# Reading an Interface: A Nanobody Against an FR47-like Protein

The surface covered here is a patchwork: positively charged helix residues lie beside a strand region with both acidic and greasy side chains, and loops add proline and threonine. It belongs to the FR47-like protein from Actinocrispum wychmicini, and the binder is a nanobody, a single antibody domain. Every structure and effect described below is computed, resting on a structure prediction model's interface score, and none is measured.

Target sequence: MVTCVNNVTLAGPDQWSAYREIRIAALTDSPEAFGSTLDRELGLAEAEWRRRLADSHTFFGHRDGKLQAIATGITLPDGDGELVGVWTHPSARGTGLSAEVVGAVVTWAQDHDLTLWAMVASTNPAAERFYAKLGFRRSGITTPNPHHPDSDDHRLVLDRR

Starting binder sequence: QVQLVESGGGSVQPGESLRLSCQASGRDSGLELMAWYRQAPGKQRELVARIAEYGRILYGDSAWGRFTISRDNTRNTVYLQMTSLNVEDTAVYYCNGAPDYEWLSSEDDYYWGRGTQVTVSS

Co-folded model of the target and the binder:
């Protein structure tokens, strides 16, 4: 009997090549969900990829040994954290892997006593429901979506308690 | 390394306007994210506004509806247009920049200006 196994780890710089591959897949699949672009990331050298993993709290989600999900926690200049770079390969959606990898960022923020922010487009109610299950709520802060000018992005917050 | 230089601060009366600017210079002075933070005496530093290289903007609670952030990527300059100023806006305003937004983990990843004083008093 084969049982599917999810595994979440903090990524290190030596995993840069795998990280590059999943970032490119994410930007190809969901270009509007990220602050970066495919063209920008295709131009980055190995040293820049290694620095990204050394300089951030990026978590890898593996399912049956295959890297299929990522999420990153960053620190903001005002002392809060922000959840960025969230993506799960379509074949691993609905398996709990997304919740586990984002949960690792949430744990990181709680361990460091950080308020944790995230952004979600109003055009993506499934993502908002996903974040709500993890305890995020709308902060009331919005900004216009640069790709859909008739809609807003919502800033979500997870209080550090 | 990047240097950020603010200008445009000063003393004004309630209801007046100011325009702050901040120019990035030095090697690799194109910054993915530029922002304004402020700190009033006895308060924590707070976000006023941030703007990404390709246009995504976020305003802090205190700035919404009164302040406008913009940037000129050809001059590596960010602006803060402040209108309807009140006494609570008195603070040192700091320019802030980050070259690689989604992979920041320490204060060393950010650049800061020295700050410019804004004083609102009658």

Numbering runs sequentially along each chain shown, so it does not follow antibody numbering schemes.

On the target, Arg23, Arg40, Arg51 and Arg52 supply positive charge from helices, with Asp55 close by. Ile74, Glu82, Val84 and Arg155 sit in strands, and Pro77 is in a loop. The starting binder meets this surface mostly with its second and third binding loops, CDR2 and CDR3. In the model, binder Arg50 pairs with target Glu82, binder Asp100 with target Arg40 and Arg52, and binder Trp103 lies against target Tyr19, Arg23, Arg52 and Ser56. This starting design is the first current lead.

## 1. E102K with S106R

Both mutations are in CDR3. In the current lead, Glu102 forms a salt bridge with target Arg23, hydrogen-bonds to the backbone of Gly35 and packs against Val84. Ser106 has no steady target contact. What happens when both become positively charged?

Result: The mutant shows a large predicted loss, and the current lead stays. No reliable placement is modelled for either new side chain, so the new contacts are unknown. A likely factor is charge: Lys102 would bring a positive group towards Arg23, where Glu102 offered a negative one. The share due to S106R cannot be separated.

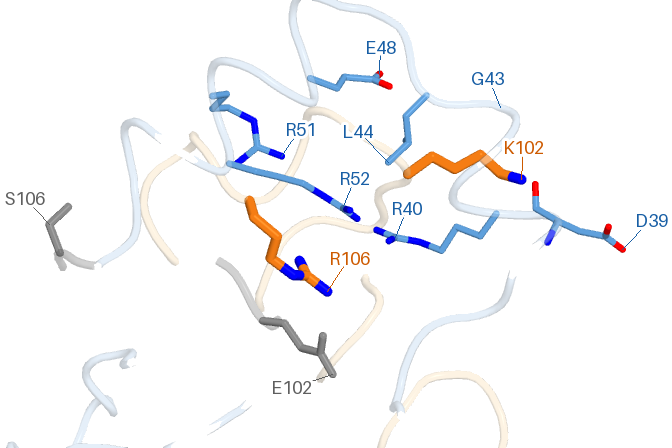
Close-up of E102K and S106R laid onto the earlier design's pose, with old side chains gray, new ones orange and target residues blue, including Arg40, Glu48, Arg51 and Arg52. The close-ups each come from a single predicted structure, whose polar contacts are dashed; the discussion ignores those that don't recur across predictions.

## 2. R50L with L104R

Arg50, in CDR2, forms a salt bridge with target Glu82, although it also sits near the like-charged Arg155. Leu104, in CDR3, shares a backbone-to-backbone hydrogen bond with Thr75. One mutation removes a positive charge and the other adds one. Does the exchange pay?

Result: This mutant comes out far behind in the prediction, so the current lead is unchanged. Neither new residue has a dependable modelled position. Leucine has no charge to pair with Glu82, which may explain part of the loss, but the two mutations were not tested apart.

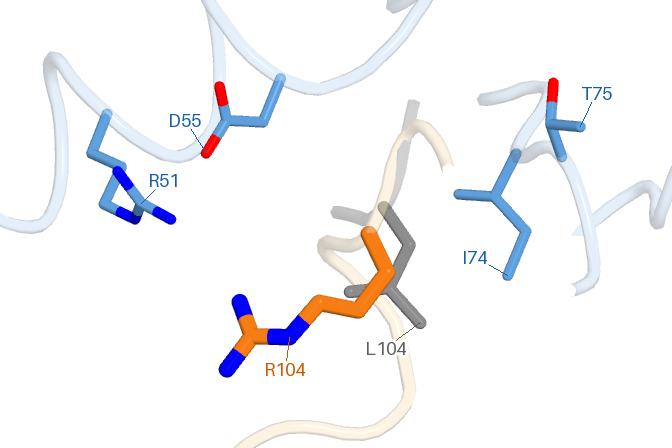
Close-up of L104R, with target residues Arg51, Asp55, Ile74 and Thr75.

## 3. W103L

Trp103 is a large aromatic residue in CDR3. It hydrogen-bonds to target Tyr19 and packs against Tyr19, Arg23, Arg52 and Ser56. Leucine is also hydrophobic, but smaller and not aromatic. Can it fill the same role?

Result: The mutant is a poorer predicted binder, and the current lead remains. Leu103 has no trustworthy modelled pose. The likely reason is that leucine offers less surface than tryptophan, and no aromatic ring to lie against the arginines.

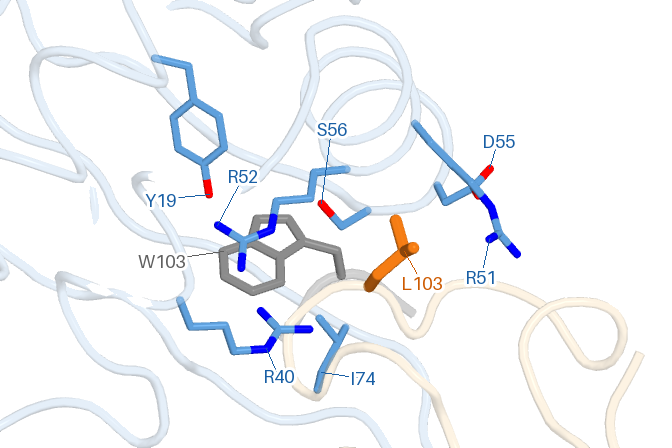
Close-up of W103L, with target residues including Tyr19, Arg51, Arg52 and Ser56.

## 4. L104N with S105Q

These neighbours are in CDR3. Leu104 has its backbone hydrogen bond with target Thr75, while the Ser105 side chain hydrogen-bonds to the backbone of Asp55 and packs on that residue. Both replacements are polar amides. How does the pair compare?

Result: The prediction puts the mutant level with the current lead, which is kept. Asn104 makes only slight contact with Arg51, Arg52, Asp55 and Ile74, and Gln105 only grazes Asp55 and Thr75. Trp103 also loses its packing on Tyr19. The contacts do not explain why the ranking holds despite these losses.

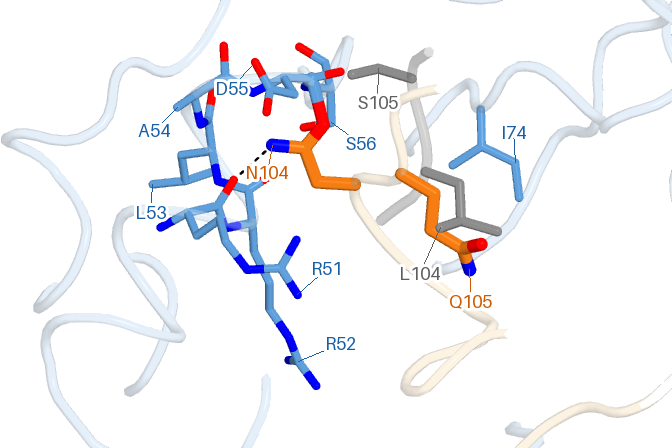
Close-up of L104N and S105Q, with target residues including Arg51, Arg52, Asp55 and Ile74.

## 5. R50Y with L104F

Arg50 still has its salt bridge with target Glu82, and Leu104 its backbone link to Thr75. Here both positions receive aromatic side chains. Can rings replace a charge and a compact aliphatic group?

Result: There is a large predicted loss, and the current lead is retained. Neither aromatic side chain is placed with confidence. As with leucine at position 50, tyrosine cannot supply the positive charge that faces Glu82, a plausible contributor. L104F may also matter, and this mutant cannot divide the blame.

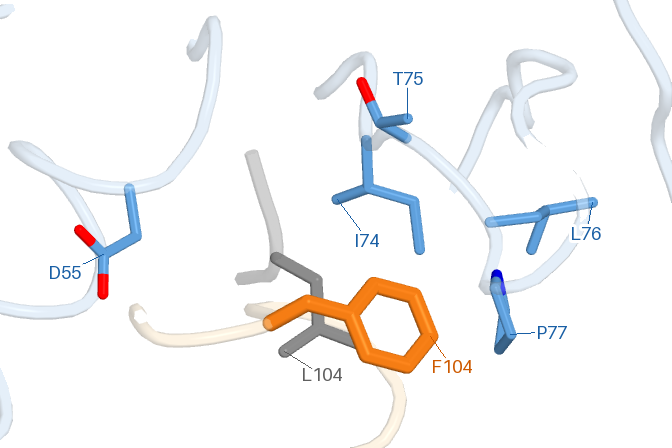
Close-up of L104F, with target residues including Asp55, Ile74, Thr75 and Pro77.

## 6. R50K with P99L

This time position 50 keeps its positive charge, since lysine replaces the arginine that pairs with target Glu82. Pro99, in CDR3, touches Arg40 only lightly before it becomes leucine. Is keeping the charge enough?

Result: The mutant falls far behind in the prediction, leaving the current lead in place. Both new side chains lack a reliable pose. Charge alone does not account for this, because lysine carries the same sign as arginine. Either mutation could be responsible, and the contacts do not settle it.

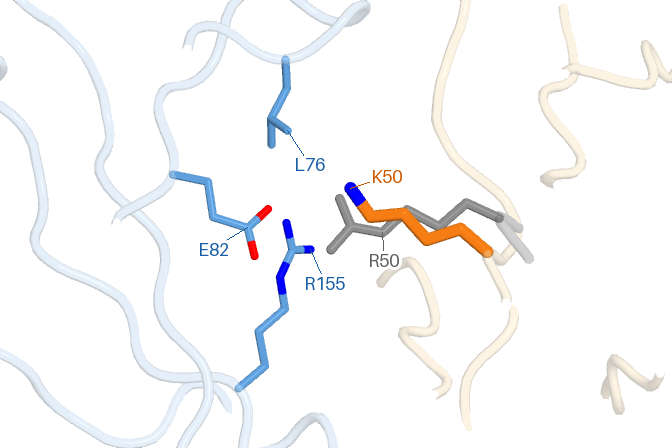
Close-up of R50K, with target residues Leu76, Glu82 and Arg155.

## 7. L58V with E102Y

Leu58, in CDR2, packs against target Arg155. Glu102 has the contacts met earlier: a salt bridge with Arg23, a hydrogen bond to the backbone of Gly35 and packing on Val84. The mutations trim one aliphatic side chain and exchange an acid for an aromatic residue with a hydroxyl. What does the trade bring?

Result: The mutant comes out ahead in the prediction and becomes the current lead, carrying both mutations forward. Val58 still packs on Arg155. Tyr102 hydrogen-bonds to Arg23 and packs on Arg23, Arg52, Thr72, Val84 and Gly85. Elsewhere, binder Trp64 gains packing on Ile141, while Trp103 loses its contacts with Tyr19. Tyrosine's ring and hydroxyl probably suit this mixed patch, though the gain belongs to the pair.

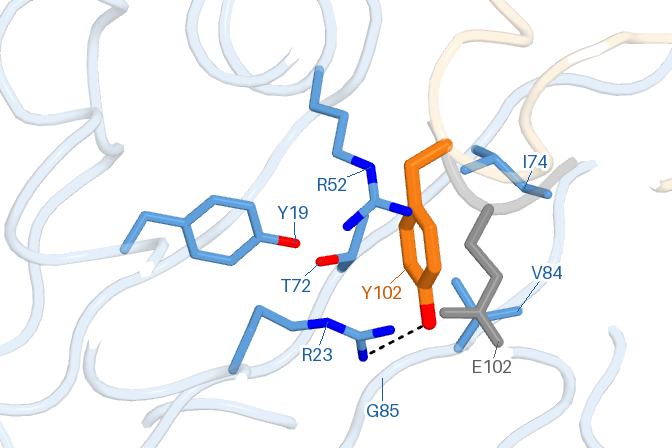
Close-up of E102Y, with target residues including Arg23, Arg52, Thr72 and Val84.

## 8. Y101I

In the current lead, Tyr101 of CDR3 packs on target Ile74 and Val84 and hydrogen-bonds to Glu82. Isoleucine keeps the hydrophobic character but gives up the ring and the hydroxyl. Is that a fair exchange?

Result: It is a better predicted binder, and Y101I joins the current lead. Ile101 packs on Ile74 alone. Around it, binder Glu53 gains a salt bridge with Arg40, Leu104 packs on Pro77, and Ser105 hydrogen-bonds to the backbone of Thr75. Against that, Asp100 loses its salt bridge with Arg40, and both Asp100 and Trp103 lose packing on Arg52. An aliphatic side chain suits Ile74, and the new contacts nearby may offset what is lost.

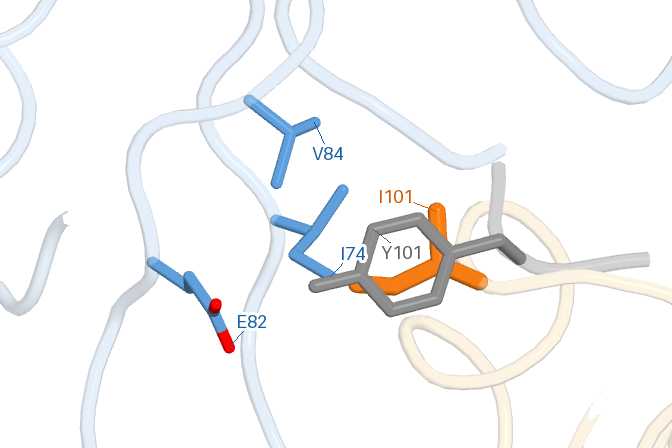
Close-up of Y101I, with target residues Ile74, Glu82 and Val84.

## 9. V58W with D109Y

Val58 packs on target Arg155. Asp109, in CDR3, forms a salt bridge with Arg51 but also sits near the like-charged Asp55. Both positions now receive large aromatic residues. Does the added surface help?

Result: A large predicted loss follows, and the current lead stands. Trp58 hydrogen-bonds to Glu82 and packs on Met119, no longer on Arg155, while Tyr109 packs on Arg51. Elsewhere, Leu47 loses its backbone hydrogen bond to Asp78, and Tyr102 swaps its hydrogen bond with Arg23 for one with Tyr19. Tryptophan's bulk at position 58 may disturb the fit, but the pair does not prove it.

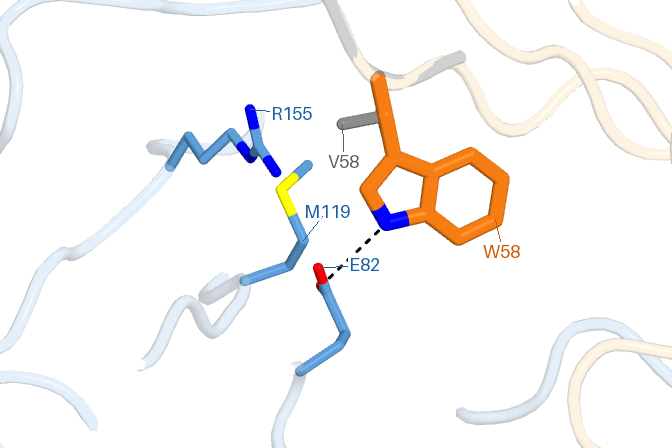
Close-up of V58W, with target residues Glu82, Met119 and Arg155.

## 10. D109Y with Y110N

Asp109 still has its salt bridge with target Arg51 and its awkward closeness to Asp55. Its neighbour Tyr110 packs on Pro77. The first mutation removes a charge, and the second replaces a ring with a small amide. What is the balance?

Result: The prediction favors the mutant, which becomes the current lead with both mutations. Tyr109 has no steady target contact, and Asn110 scarcely meets Pro77. Tyr102 gains packing on Ile74, while Ile101 loses it. Relief from the like charge near Asp55 may contribute, but the two mutations are not separated.

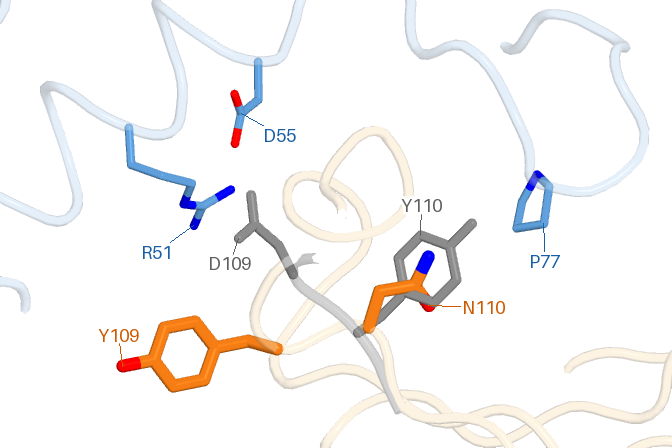
Close-up of D109Y and Y110N, with target residues Arg51, Asp55 and Pro77.

## 11. I57Y with S105K

Ile57, in CDR2, makes a backbone hydrogen bond to target Thr143 and packs on it. Ser105 hydrogen-bonds to the backbones of Asp55 and Thr75 and packs on Asp55. Both replacements are longer. Do they reach something useful?

Result: The mutant is a far poorer predicted binder, and the current lead holds. Tyr57 keeps the Thr143 contacts and adds packing on Pro144, whereas Lys105 only packs on Thr75. Ser106 also loses its hydrogen bond to Asp55. The lost polar contacts around Asp55 may matter, but the mutant does not assign the cost to either mutation.

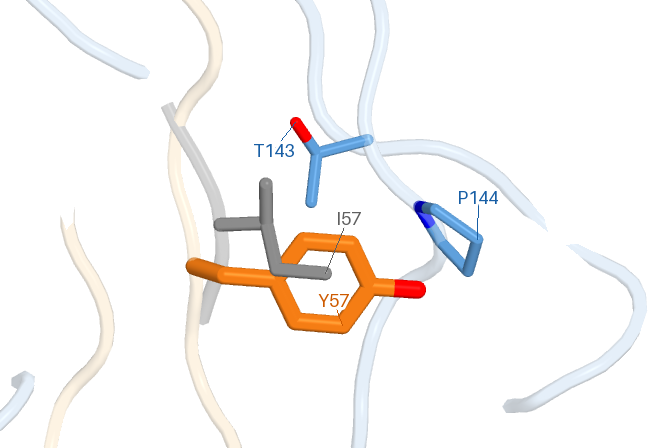
Close-up of I57Y, with target residues Thr143 and Pro144.

## 12. Y59Q with S105Y

Tyr59, in CDR2, packs on target Thr143 and makes a backbone hydrogen bond to Arg155. Ser105 has the same hydrogen bonds to the backbones of Asp55 and Thr75. What if the aromatic residue becomes polar and the small polar one becomes aromatic?

Result: The prediction shows another large loss, so nothing is carried forward. Gln59 packs on Ile141 and Thr143 and keeps the backbone bond to Arg155. Tyr105 packs on Thr75 without the hydrogen bonds of Ser105. Tyr102 loses its hydrogen bond to Arg23, and Ser106 its bond to Asp55. Because Gln59 keeps its local contacts, S105Y is the likelier source of trouble, but this remains an inference.

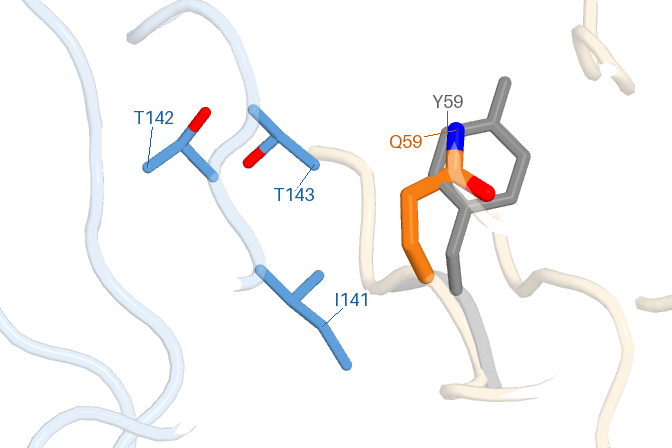
Close-up of Y59Q, with target residues Ile141, Thr142 and Thr143.

## 13. I57Y

This mutation now stands alone. Ile57 packs on target Thr143 and hydrogen-bonds to it through its backbone. Does tyrosine do better without a partner mutation?

Result: It comes out behind in the prediction, and the current lead is kept. Tyr57 retains both Thr143 contacts and adds Pro144, and Arg56 packs on Pro146, yet Tyr59 loses its packing on Thr143. The larger side chain may crowd its neighbour. This also suggests that I57Y accounts for some of the loss seen when it was paired with S105K.

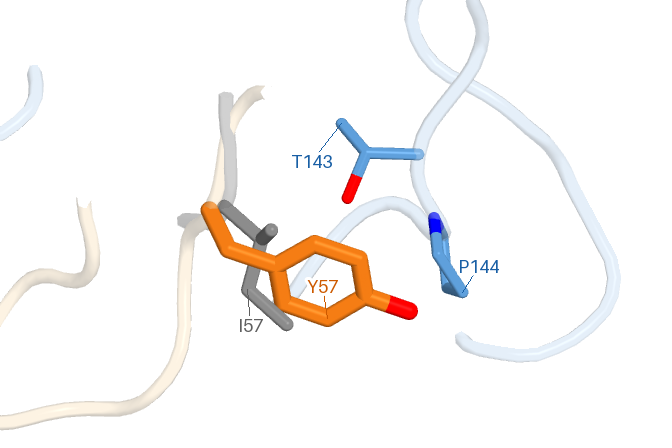
Close-up of I57Y as a single mutation, with target residues Thr143 and Pro144.

## 14. S106N

Ser106 now hydrogen-bonds to target Asp55 and packs on it. Asparagine is somewhat larger but still polar and uncharged. Does the difference register?

Result: The two are level in the prediction, and the current lead stays. Asn106 makes the same hydrogen bond and packing contact with Asp55, which fits the unchanged ranking.

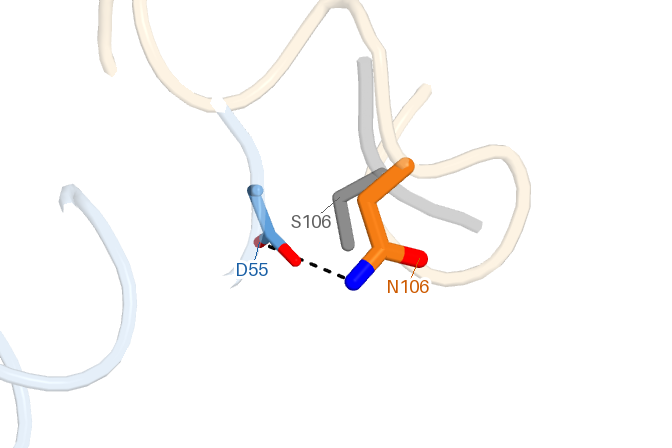
Close-up of S106N, with target residue Asp55.

## 15. V58L with W103F

Val58 packs on target Arg155, and Trp103 now packs on Arg51. The first mutation restores the starting residue, and the second keeps an aromatic ring but makes it smaller. How does the combination fare?

Result: A predicted loss, and the current lead is not replaced. Leu58 still packs on Arg155, and Phe103 packs on Arg51 and Arg52. The losses lie elsewhere: Leu47 and Tyr59 lose backbone hydrogen bonds to Asp78 and Arg155, and Ile57 loses packing on Thr143. The direct contacts at the two mutated positions do not explain the drop.

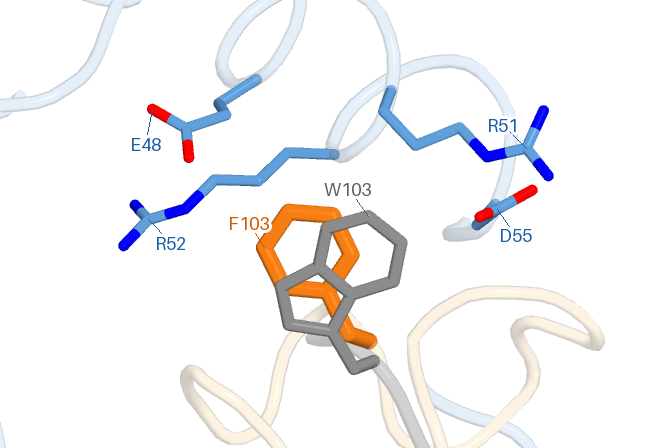
Close-up of W103F, with target residues including Glu48, Arg51, Arg52 and Asp55.

## 16. W103F with S106N

Trp103 packs on target Arg51, and Ser106 hydrogen-bonds to and packs on Asp55. Here the smaller ring is paired with asparagine. Does the interface notice?

Result: The mutant matches the current lead in the prediction, and the lead is kept. Phe103 still packs on Arg51, and Asn106 keeps both contacts with Asp55. Retaining an aromatic ring beside Arg51 probably helps. Since W103F is tolerated here, V58L becomes the likelier cause of the preceding loss, though not a proven one.

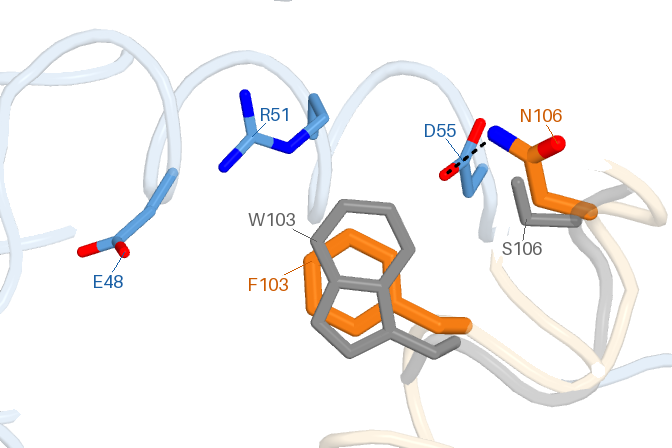
Close-up of W103F and S106N, with target residues Glu48, Arg51 and Asp55.

## The best design

The overall best is the lead that came from D109Y with Y110N. It differs from the start by L58V, Y101I, E102Y, D109Y and Y110N, and its predicted gain over the start is large.

Final binder sequence: QVQLVESGGGSVQPGESLRLSCQASGRDSGLELMAWYRQAPGKQRELVARIAEYGRIVYGDSAWGRFTISRDNTRNTVYLQMTSLNVEDTAVYYCNGAPDIYWLSSEDYNYWGRGTQVTVSS

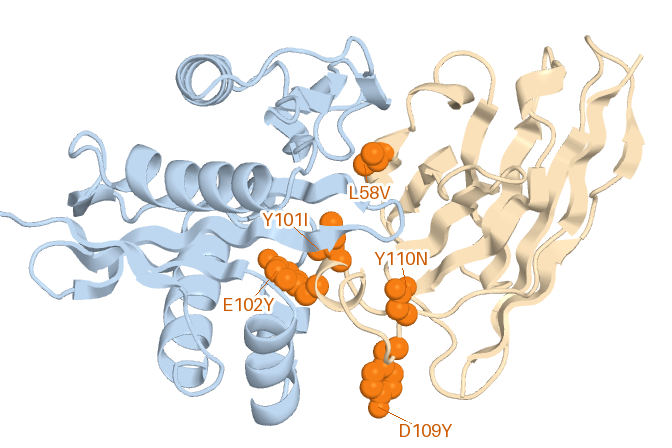
The whole final complex, with the target pale blue, the binder pale orange and the side chains that differ from the start shown as orange spheres.

## What this target wants from a binder

The predictions favor arginine at binder position 50, facing target Glu82. Leucine, tyrosine and lysine all appear in much poorer mutants, though always beside a second mutation. At position 102, tyrosine suits the patch around Arg23, Arg52, Ile74 and Val84, while lysine there is best avoided. Isoleucine is favored at 101.

Position 103 calls for an aromatic side chain: leucine loses ground, whereas phenylalanine is tolerated alongside S106N. In CDR2, a compact aliphatic residue fits best. Valine at 58 and isoleucine at 57 are the favored choices, tyrosine at 57 costs predicted affinity, and tryptophan at 58 looks risky.

Near Asp55, small polar residues do well. Serine and asparagine are equivalent at 106, and serine is the safer choice at 105, where lysine and tyrosine occur only in much poorer pairs. Glutamine at 105 was neutral with L104N in an earlier lead. At 104, arginine and phenylalanine are doubtful for the same reason of pairing. Finally, tyrosine at 109 with asparagine at 110 is favored as a pair, and neither can claim the benefit alone.